# Design review of an antibody Fv against an HPt domain-containing protein

## The starting design and its site

The starting design was an antibody Fv that lay across a largely helical surface of an HPt domain-containing protein from Planctomycetota. All structures and binding effects described here came from computed models of the interface, and none was measured.

Target sequence: MNAKSDMSKLSSEQRQRFASAIERVGDDEDILIVLAEMASEDAPVLMKKLEGEISNGFFDAAAQTAHALKGLLSTFETGEPVEGLQSLIDSARQGDEKETTQLFNSLKPELLNLVDLVSQLP

Starting design: VH: QVQLVQSGAEVKKPGASVKVSCKASGYNVTLYPMEWVRQAPRQGLEWMGEIYFKDGDTRLNQKFKDRVTMTRDTSTSTVYMELSSLRSEDTAVYYCARSSYFLPMPYWGQGTLVTVSS VL: DIVMTQTPLSLSVTPGQPASISCRSSQSLLSDGGTDGLYWYLHKPGQPPQLLIYEGYMRQSGVPDRFSGSGSGTDFTLKISRVEAEDVGVYYCMQTFDDLYTFGGGTKVEIK

A model of the two together, with the target as the first chain:
Amino acid sequence: MNAKSDMSKLSSEQRQRFASAIERVGDDEDILIVLAEMASEDAPVLMKKLEGEISNGFFDAAAQTAHALKGLLSTFETGEPVEGLQSLIDSARQGDEKETTQLFNSLKPELLNLVDLVSQLP
Amino acid sequence: QVQLVQSGAEVKKPGASVKVSCKASGYNVTLYPMEWVRQAPRQGLEWMGEIYFKDGDTRLNQKFKDRVTMTRDTSTSTVYMELSSLRSEDTAVYYCARSSYFLPMPYWGQGTLVTVSS
Amino acid sequence: DIVMTQTPLSLSVTPGQPASISCRSSQSLLSDGGTDGLYWYLHKPGQPPQLLIYEGYMRQSGVPDRFSGSGSGTDFTLKISRVEAEDVGVYYCMQTFDDLYTFGGGTKVEIK
């Protein structure tokens, strides 16, 4: 019986993309939607904050912001680009300006895409 | 979109109480706290406290702790701020404002003028 | 208790000219994570306050780039590179470091 898909608030594409996330919240799509609402407001703020901190050389602050961003997005994705935030955190904690900037620039487009997908959840 | 709509202006005598309401819409109210801030004429902004819809927990500015009560009604998405034992210096515009976890007070209500006069 | 002191108390500015507002706190607002708990708000006549700058230097969405924040620790500055008529109002710094929200006394900006 496929009655759950007929009553789902998510599209087939969304259910496929976030299948693991749905499983992690106990197959409760309503929980995922609530968490997505929070991430849709908060993740763009953290992204802008992280970019500003890296650009201004505030690498201890950048590590804290990246850590918060990783925690927020881990609900929706445990692989890339979210996993890559750990490398960014580690590099920022070491004060490695060049590596931290390079890691952020490579992660930014993928993180923005993930945030956009999350913000499209109902 | 986040929208905060406050109750209308009030005129009160010294010693009375006032209860200002703030109805929230456009978001899940259980996710974020609501703040109360006032501005008296020719004075600056003054934070009074905050309340969480989820559990009704409050955090209050010590200045107001004995005279302010903040409550919420989750079913109507409304918070209330009640200020008792009113004095003329409590004449002010009272604002509700919604914080996020990472930004204090990015969204504000329209304000409620409370006038305390004999 | 953290005390927030703003200077000047008022500014009268010719349109198109810069303005600078100082905010000093009685103790450092810099957290262990390297973030300052310092924010700037503008209260325009007839409108609710609006957030301009968060964490000392970050512009809120929709805030024009003529506004900039700088400083760290105990000393913070808000600059307006070219004051426009719509910038009239009272500017407040606000701190969140001690889990209380404390506003400075405000700086009134007017056009002369």

Residues are numbered sequentially along each chain, with VH and VL marking the binder's heavy and light chains.

VH covered an acidic stretch of the target. In CDR-H1, the Asn28 position made a backbone hydrogen bond to target Glu37, Leu31 rested against target Glu37 and Met38, and Tyr32 lay against target Glu41. In CDR-H3, Arg98 formed a salt bridge with target Glu41, Phe102 met target Asp42 and Leu46, and Leu103 covered target Val45.

VL bound further along in the model, mostly through CDR-L2. VL Glu55 paired with target Lys49, although it sat near the like-charged target Glu53. VL Tyr57 contacted target Gly52 and Phe58 and hydrogen-bonded to the backbone of target Glu53. VL Met58 lay along target Lys48 and Lys49, and VL Arg59 made a backbone hydrogen bond to that Lys48. In CDR-L1, VL Gly33 shared a main-chain hydrogen bond with target Ala61.

## The VH loops and CDR-L2

When VH L31M was combined with VL S61Q, the modelled interface deteriorated sharply. The leucine had fitted against target Glu37 and Met38, whereas the serine only grazed target Lys48. The variant could not be placed reliably on the target. A flexible methionine may fit less well than a branched leucine, but neither substitution was tested alone.

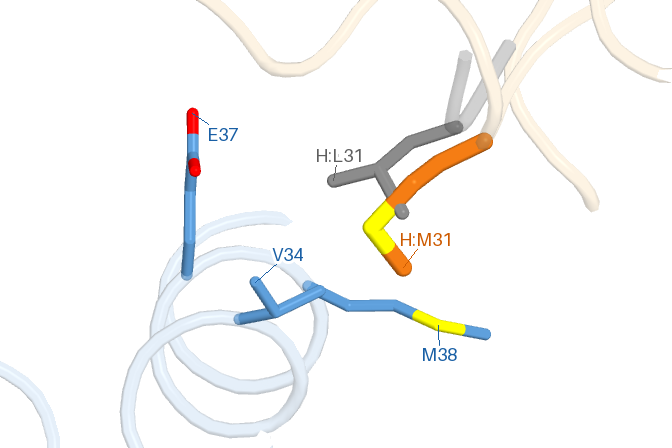
VH L31M is shown with the old side chain in gray, the new one in orange, and target Val34, Glu37 and Met38 in blue. Only one of the repeated predictions is pictured each time, with dashes for its possible hydrogen bonds; some don't hold up in repeat predictions, and the text doesn't count them.

VH S100R with VL Y57L gave a much poorer predicted binder. The serine had been at the margin of target Glu41 and Asp42, and the tyrosine had supplied packing and a hydrogen bond. No dependable arrangement emerged for the pair. Arginine might have crowded CDR-H3 despite its complementary charge, or the loss of the tyrosine's ring and hydroxyl might have been responsible.

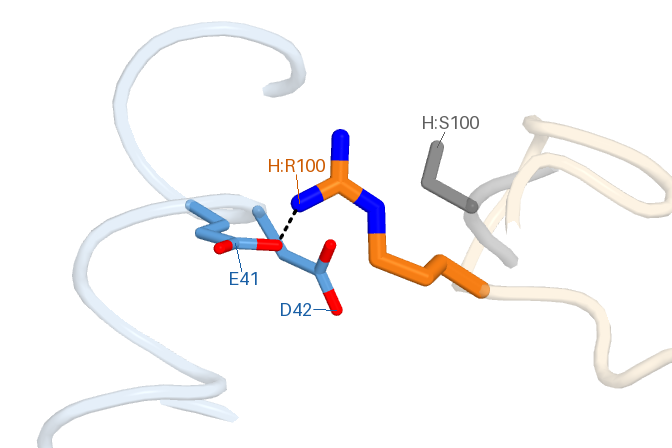
VH S100R is shown beside target Glu41 and Asp42.

VH L103D, in CDR-H3, was predicted to diminish binding greatly. Leucine had given target Val45 a nonpolar partner, and with aspartate the binding geometry became uncertain. Burying a carboxylate against valine would probably cost hydration without offering a polar interaction in return.

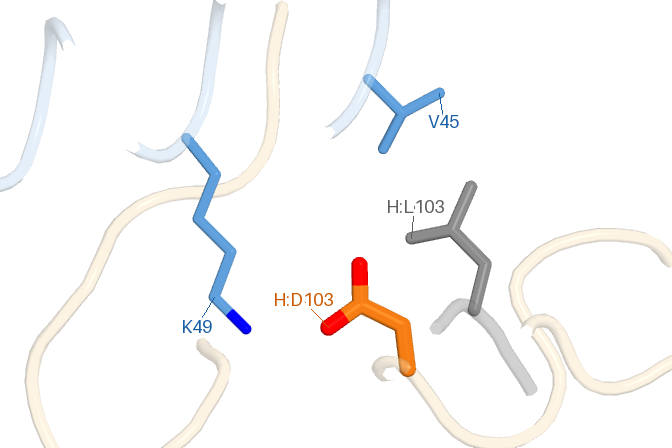
VH L103D appears with target Val45 and Lys49.

## CDR-L1 and target Ala61

With VL G33F, predicted affinity increased. The main-chain hydrogen bond to target Ala61 persisted, and the new ring settled against target Gln64. Glycine had offered no side chain there, so the gain plausibly came from extra packing beside an existing anchor. This variant became the current lead, and G33F was carried forward.

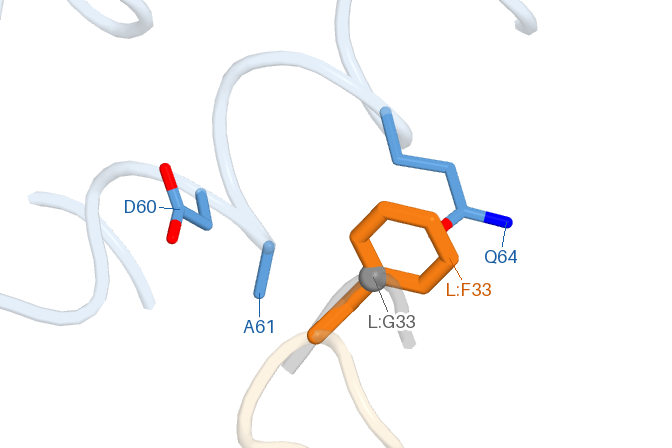
VL G33F is drawn near target Asp60, Ala61 and Gln64.

## VH along the acidic stretch

The pairing of VH Y27H and VH R98K was strongly disfavored by the calculation. Tyr27 had only brushed target Glu37, while Arg98 had held the salt bridge to target Glu41. The new model was too uncertain to read contacts from. Lysine keeps the charge but lacks arginine's reach and broad hydrogen-bonding group, which may have mattered, though the histidine could also have contributed.

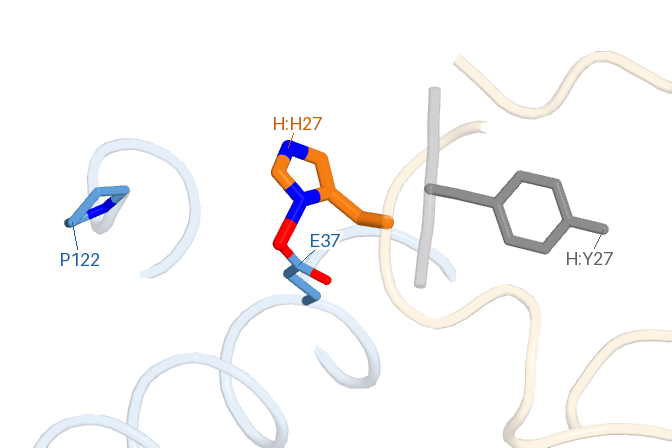
VH Y27H is shown with target Glu37 and Pro122.

VH Y107F made a poorer predicted binder than the current lead. Both tyrosine and phenylalanine at this CDR-H3 position made only glancing contact with target Glu41, so the contacts did not explain the cost of removing the hydroxyl.

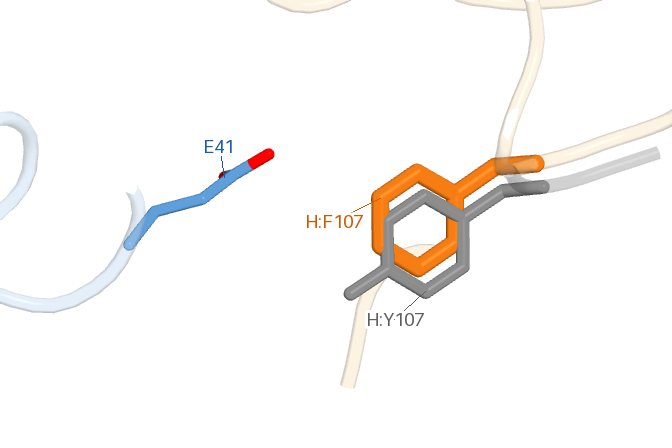
VH Y107F appears beside target Glu41.

On substituting VH L31R, predicted affinity decreased steeply. The leucine's fit against target Glu37 and Met38 gave way to a complex with no well-defined orientation. Although a nearby glutamate might seem to invite arginine, the result suggested that compact nonpolar packing was worth more here than an opposite charge.

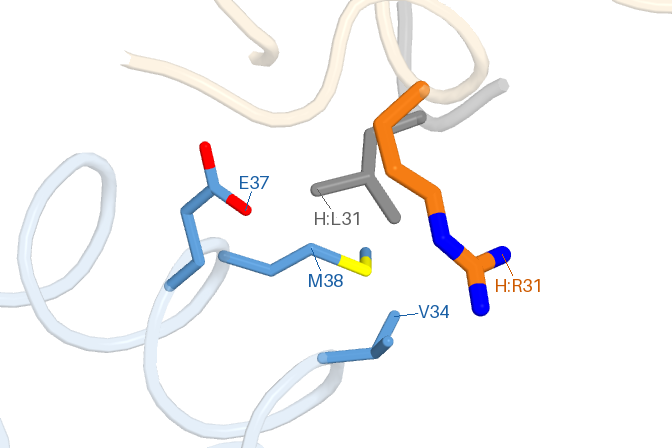
VH L31R is drawn with target Val34, Glu37 and Met38.

## The VL contacts and the surface around target Val45

VL Y54R, in the framework just before CDR-L2, caused the modelled interface to deteriorate severely. The tyrosine had only skimmed target Val45, Lys48 and Lys49, and the arginine variant had no trustworthy placement. Repulsion from the lysines was one possible cause, and loss of aromatic support for the neighboring loops was another.

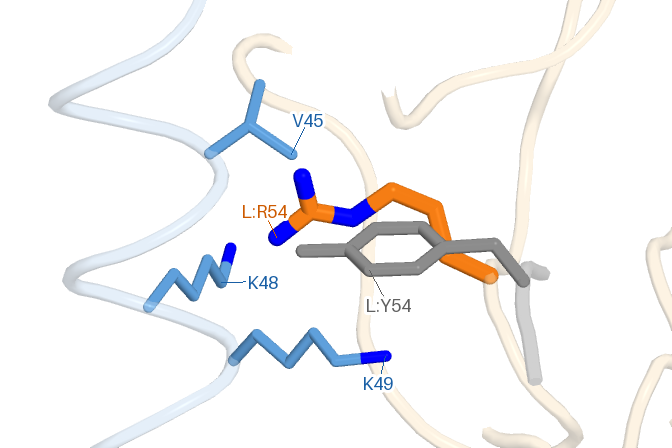
VL Y54R is shown near target Val45, Lys48 and Lys49.

Together, VL F33L and VL E55W were predicted to diminish binding substantially. The phenylalanine had lain against target Gln64, and the glutamate had formed the salt bridge with target Lys49. Their replacements' contacts could not be established. Tryptophan removed the like charge near target Glu53, but also gave up the ion pair and added bulk. Its effect could not be separated from that of the leucine.

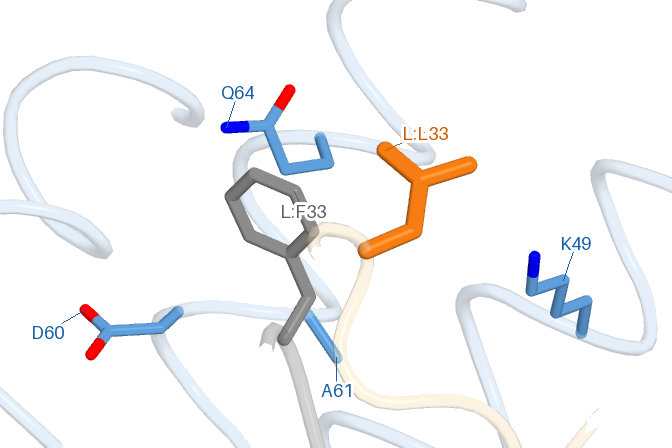
VL F33L appears with target Lys49, Asp60, Ala61 and Gln64.

A variant carrying VH L103H and VL R59E was a far poorer predicted binder. The original residues had provided packing against target Val45 and a backbone hydrogen bond to target Lys48, respectively, and the altered Fv found no convincing position. Histidine may have been too polar for the valine. A backbone bond need not depend on the side chain, but the charge reversal could have disturbed CDR-L2.

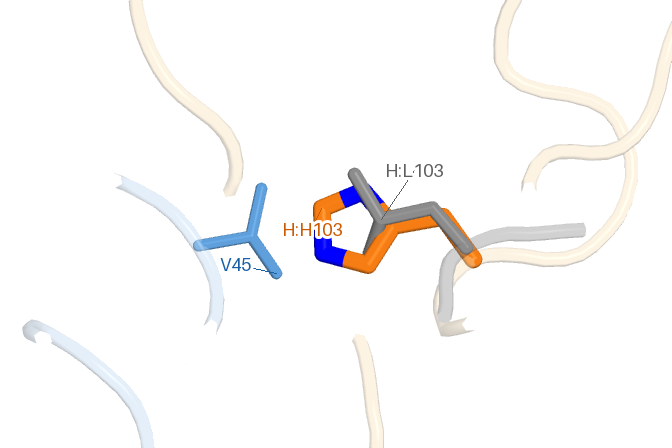
VH L103H is drawn beside target Val45.

VH L103M alone was heavily disfavored by the calculation. Methionine kept the position hydrophobic, yet no reliable complex showed it taking over leucine's contact with target Val45. Read alongside the aspartate and histidine variants, this suggested that the site depended on leucine's branched shape as well as its nonpolar character.

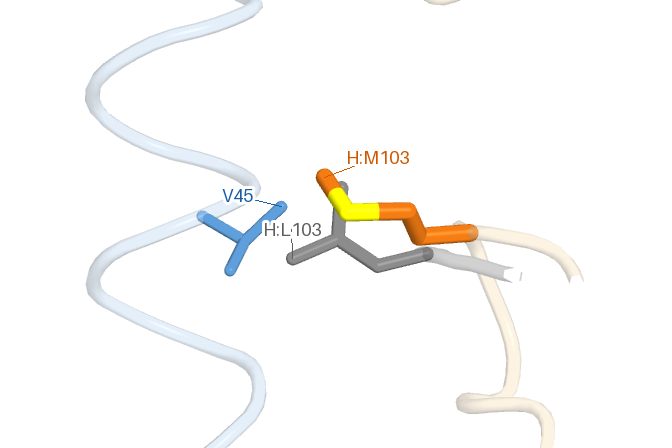
VH L103M is shown with target Val45.

## CDR-H3 and target Glu41 and Asp42

With VH F102Y and VL D36N, the modelled interface improved. Tyrosine retained the phenylalanine's packing against target Asp42 and Leu46, and nearby VH Ser100 came to rest against target Glu41. VL position 36, in CDR-L1, had no consistent target contact before or after. The added hydroxyl may have suited the partly polar surface, or removing a negative charge may have helped indirectly. Neither could be credited alone, and both passed into the current lead.

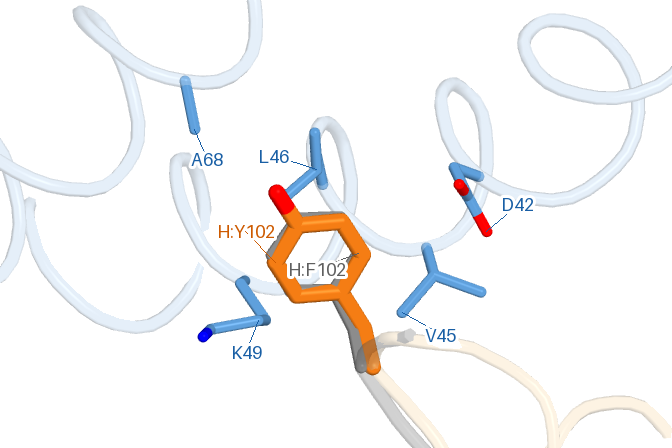
VH F102Y appears among target Asp42, Val45, Leu46, Lys49 and Ala68.

VH Y101N was predicted to boost binding. Where tyrosine had scarcely reached target Asp42, asparagine sat against it and formed a hydrogen bond. VL Met58 also gained contact with target Gly52. The short amide probably placed a donor at a better distance from the carboxylate than the large ring could. The substitution was kept in the current lead.

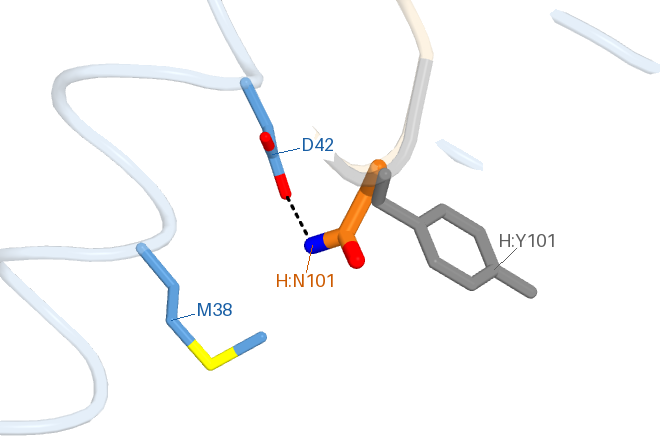
VH Y101N is drawn with target Met38 and Asp42.

VH R98H brought a large decrease in predicted affinity. The arginine had been paired with target Glu41, and the histidine variant could not be positioned with confidence. Histidine is shorter and mostly uncharged at neutral pH. Consistent with the earlier lysine-containing variant, this pointed to a need for arginine's charge and geometry together.

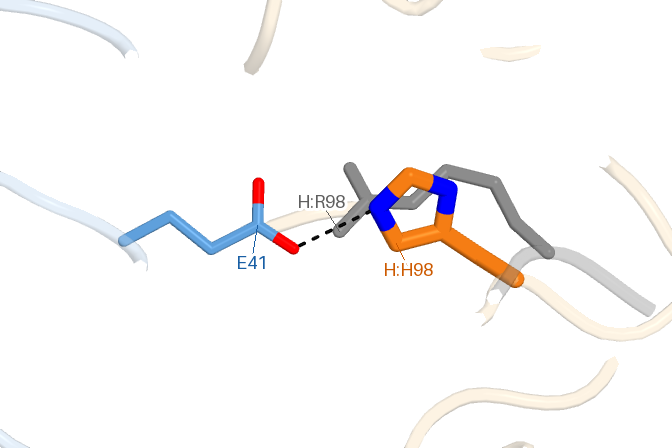
VH R98H is shown next to target Glu41.

The combination of VH N28T and VH Y102G was disfavored by the calculation. Threonine kept the backbone hydrogen bond to target Glu37 and added further hydrogen bonding to it. VH Leu31 also reached target Val34, and VH Tyr32 hydrogen-bonded to target Asp42. Glycine, however, gave up the ring's packing against target Asp42 and Leu46, while VH Leu103 lost target Val45 and VL Met58 lost target Gly52. The losses around CDR-H3 seemed to outweigh the gains in CDR-H1, although neither substitution was isolated.

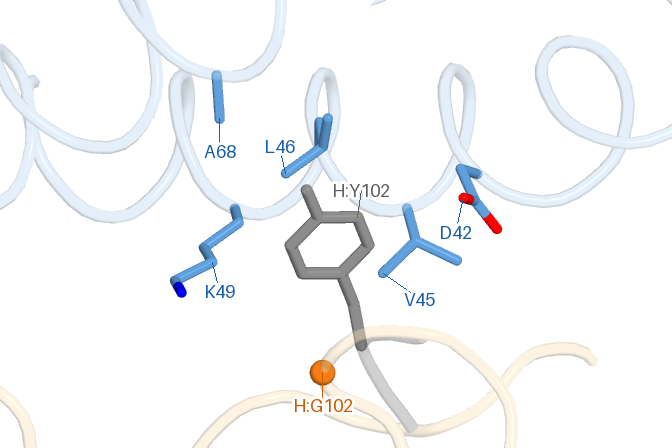
VH Y102G appears with target Asp42, Val45, Leu46, Lys49 and Ala68.

After VH N101D, the modelled interface deteriorated. Asparagine's hydrogen bond and packing with target Asp42 disappeared, leaving a negative charge close to that carboxylate. Because the side chains are nearly the same size, the likely cause was the exchange of a hydrogen-bond donor for a repelling charge.

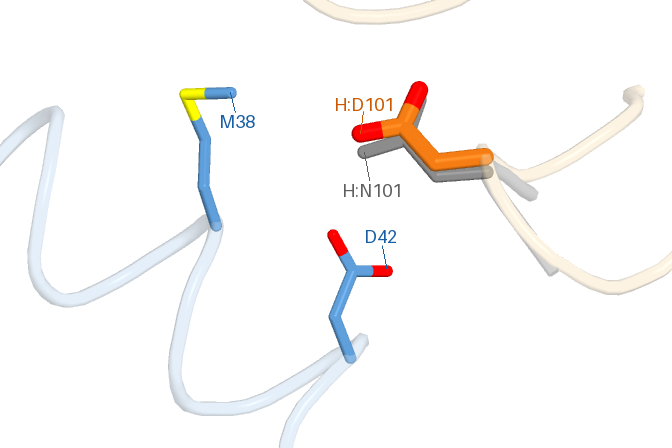
VH N101D is drawn near target Met38 and Asp42.

## The whole interface

The best design overall carried VH Y101N and F102Y with VL G33F and D36N. It was a far better predicted binder than the starting design, and its interface was modelled with confidence.

Final design: VH: QVQLVQSGAEVKKPGASVKVSCKASGYNVTLYPMEWVRQAPRQGLEWMGEIYFKDGDTRLNQKFKDRVTMTRDTSTSTVYMELSSLRSEDTAVYYCARSSNYLPMPYWGQGTLVTVSS VL: DIVMTQTPLSLSVTPGQPASISCRSSQSLLSDFGTNGLYWYLHKPGQPPQLLIYEGYMRQSGVPDRFSGSGSGTDFTLKISRVEAEDVGVYYCMQTFDDLYTFGGGTKVEIK

The original salt bridges remained, and VH Ser100 now hydrogen-bonded to target Glu41. In CDR-L2, VL Tyr57 retained its packing against target Phe58, while VL Met58 lay on target Lys49 and Gly52.

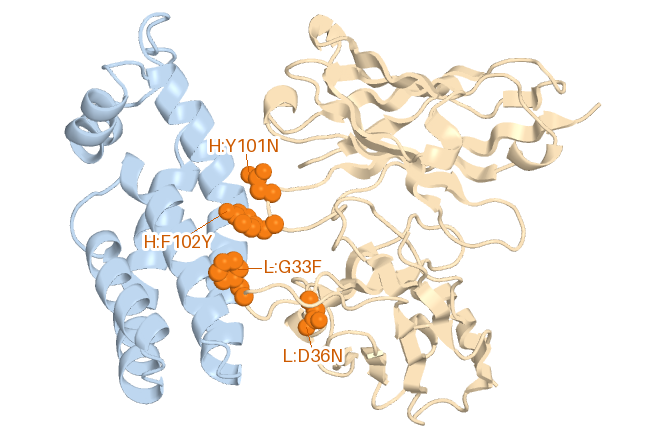
The final complex is shown with the target in pale blue, the binder in pale orange, and side chains that differ from the start as orange spheres.

Along the acidic stretch, the predictions favored arginine at VH 98 for target Glu41 and a small neutral donor, asparagine, at VH 101 for target Asp42. They preferred leucine at VH 31 against target Glu37 and Met38, and again at VH 103 against target Val45. An aromatic ring was favored at VL 33 beside target Gln64.

Paired substitutions gave less direct support for an aromatic residue at VH 102 over target Asp42 and Leu46, glutamate at VL 55 opposite target Lys49, and tyrosine at VL 57 against target Phe58. The calculations also favored keeping VL Tyr54 and VH Tyr107, despite their marginal contacts.

The predictions argued against acidic residues facing target Asp42 or Val45, arginine at VH 31 or VL 54, and treating methionine as interchangeable with leucine. Overall, they favored preserving the salt bridges and leucine packing while adding well-placed neutral contacts around them.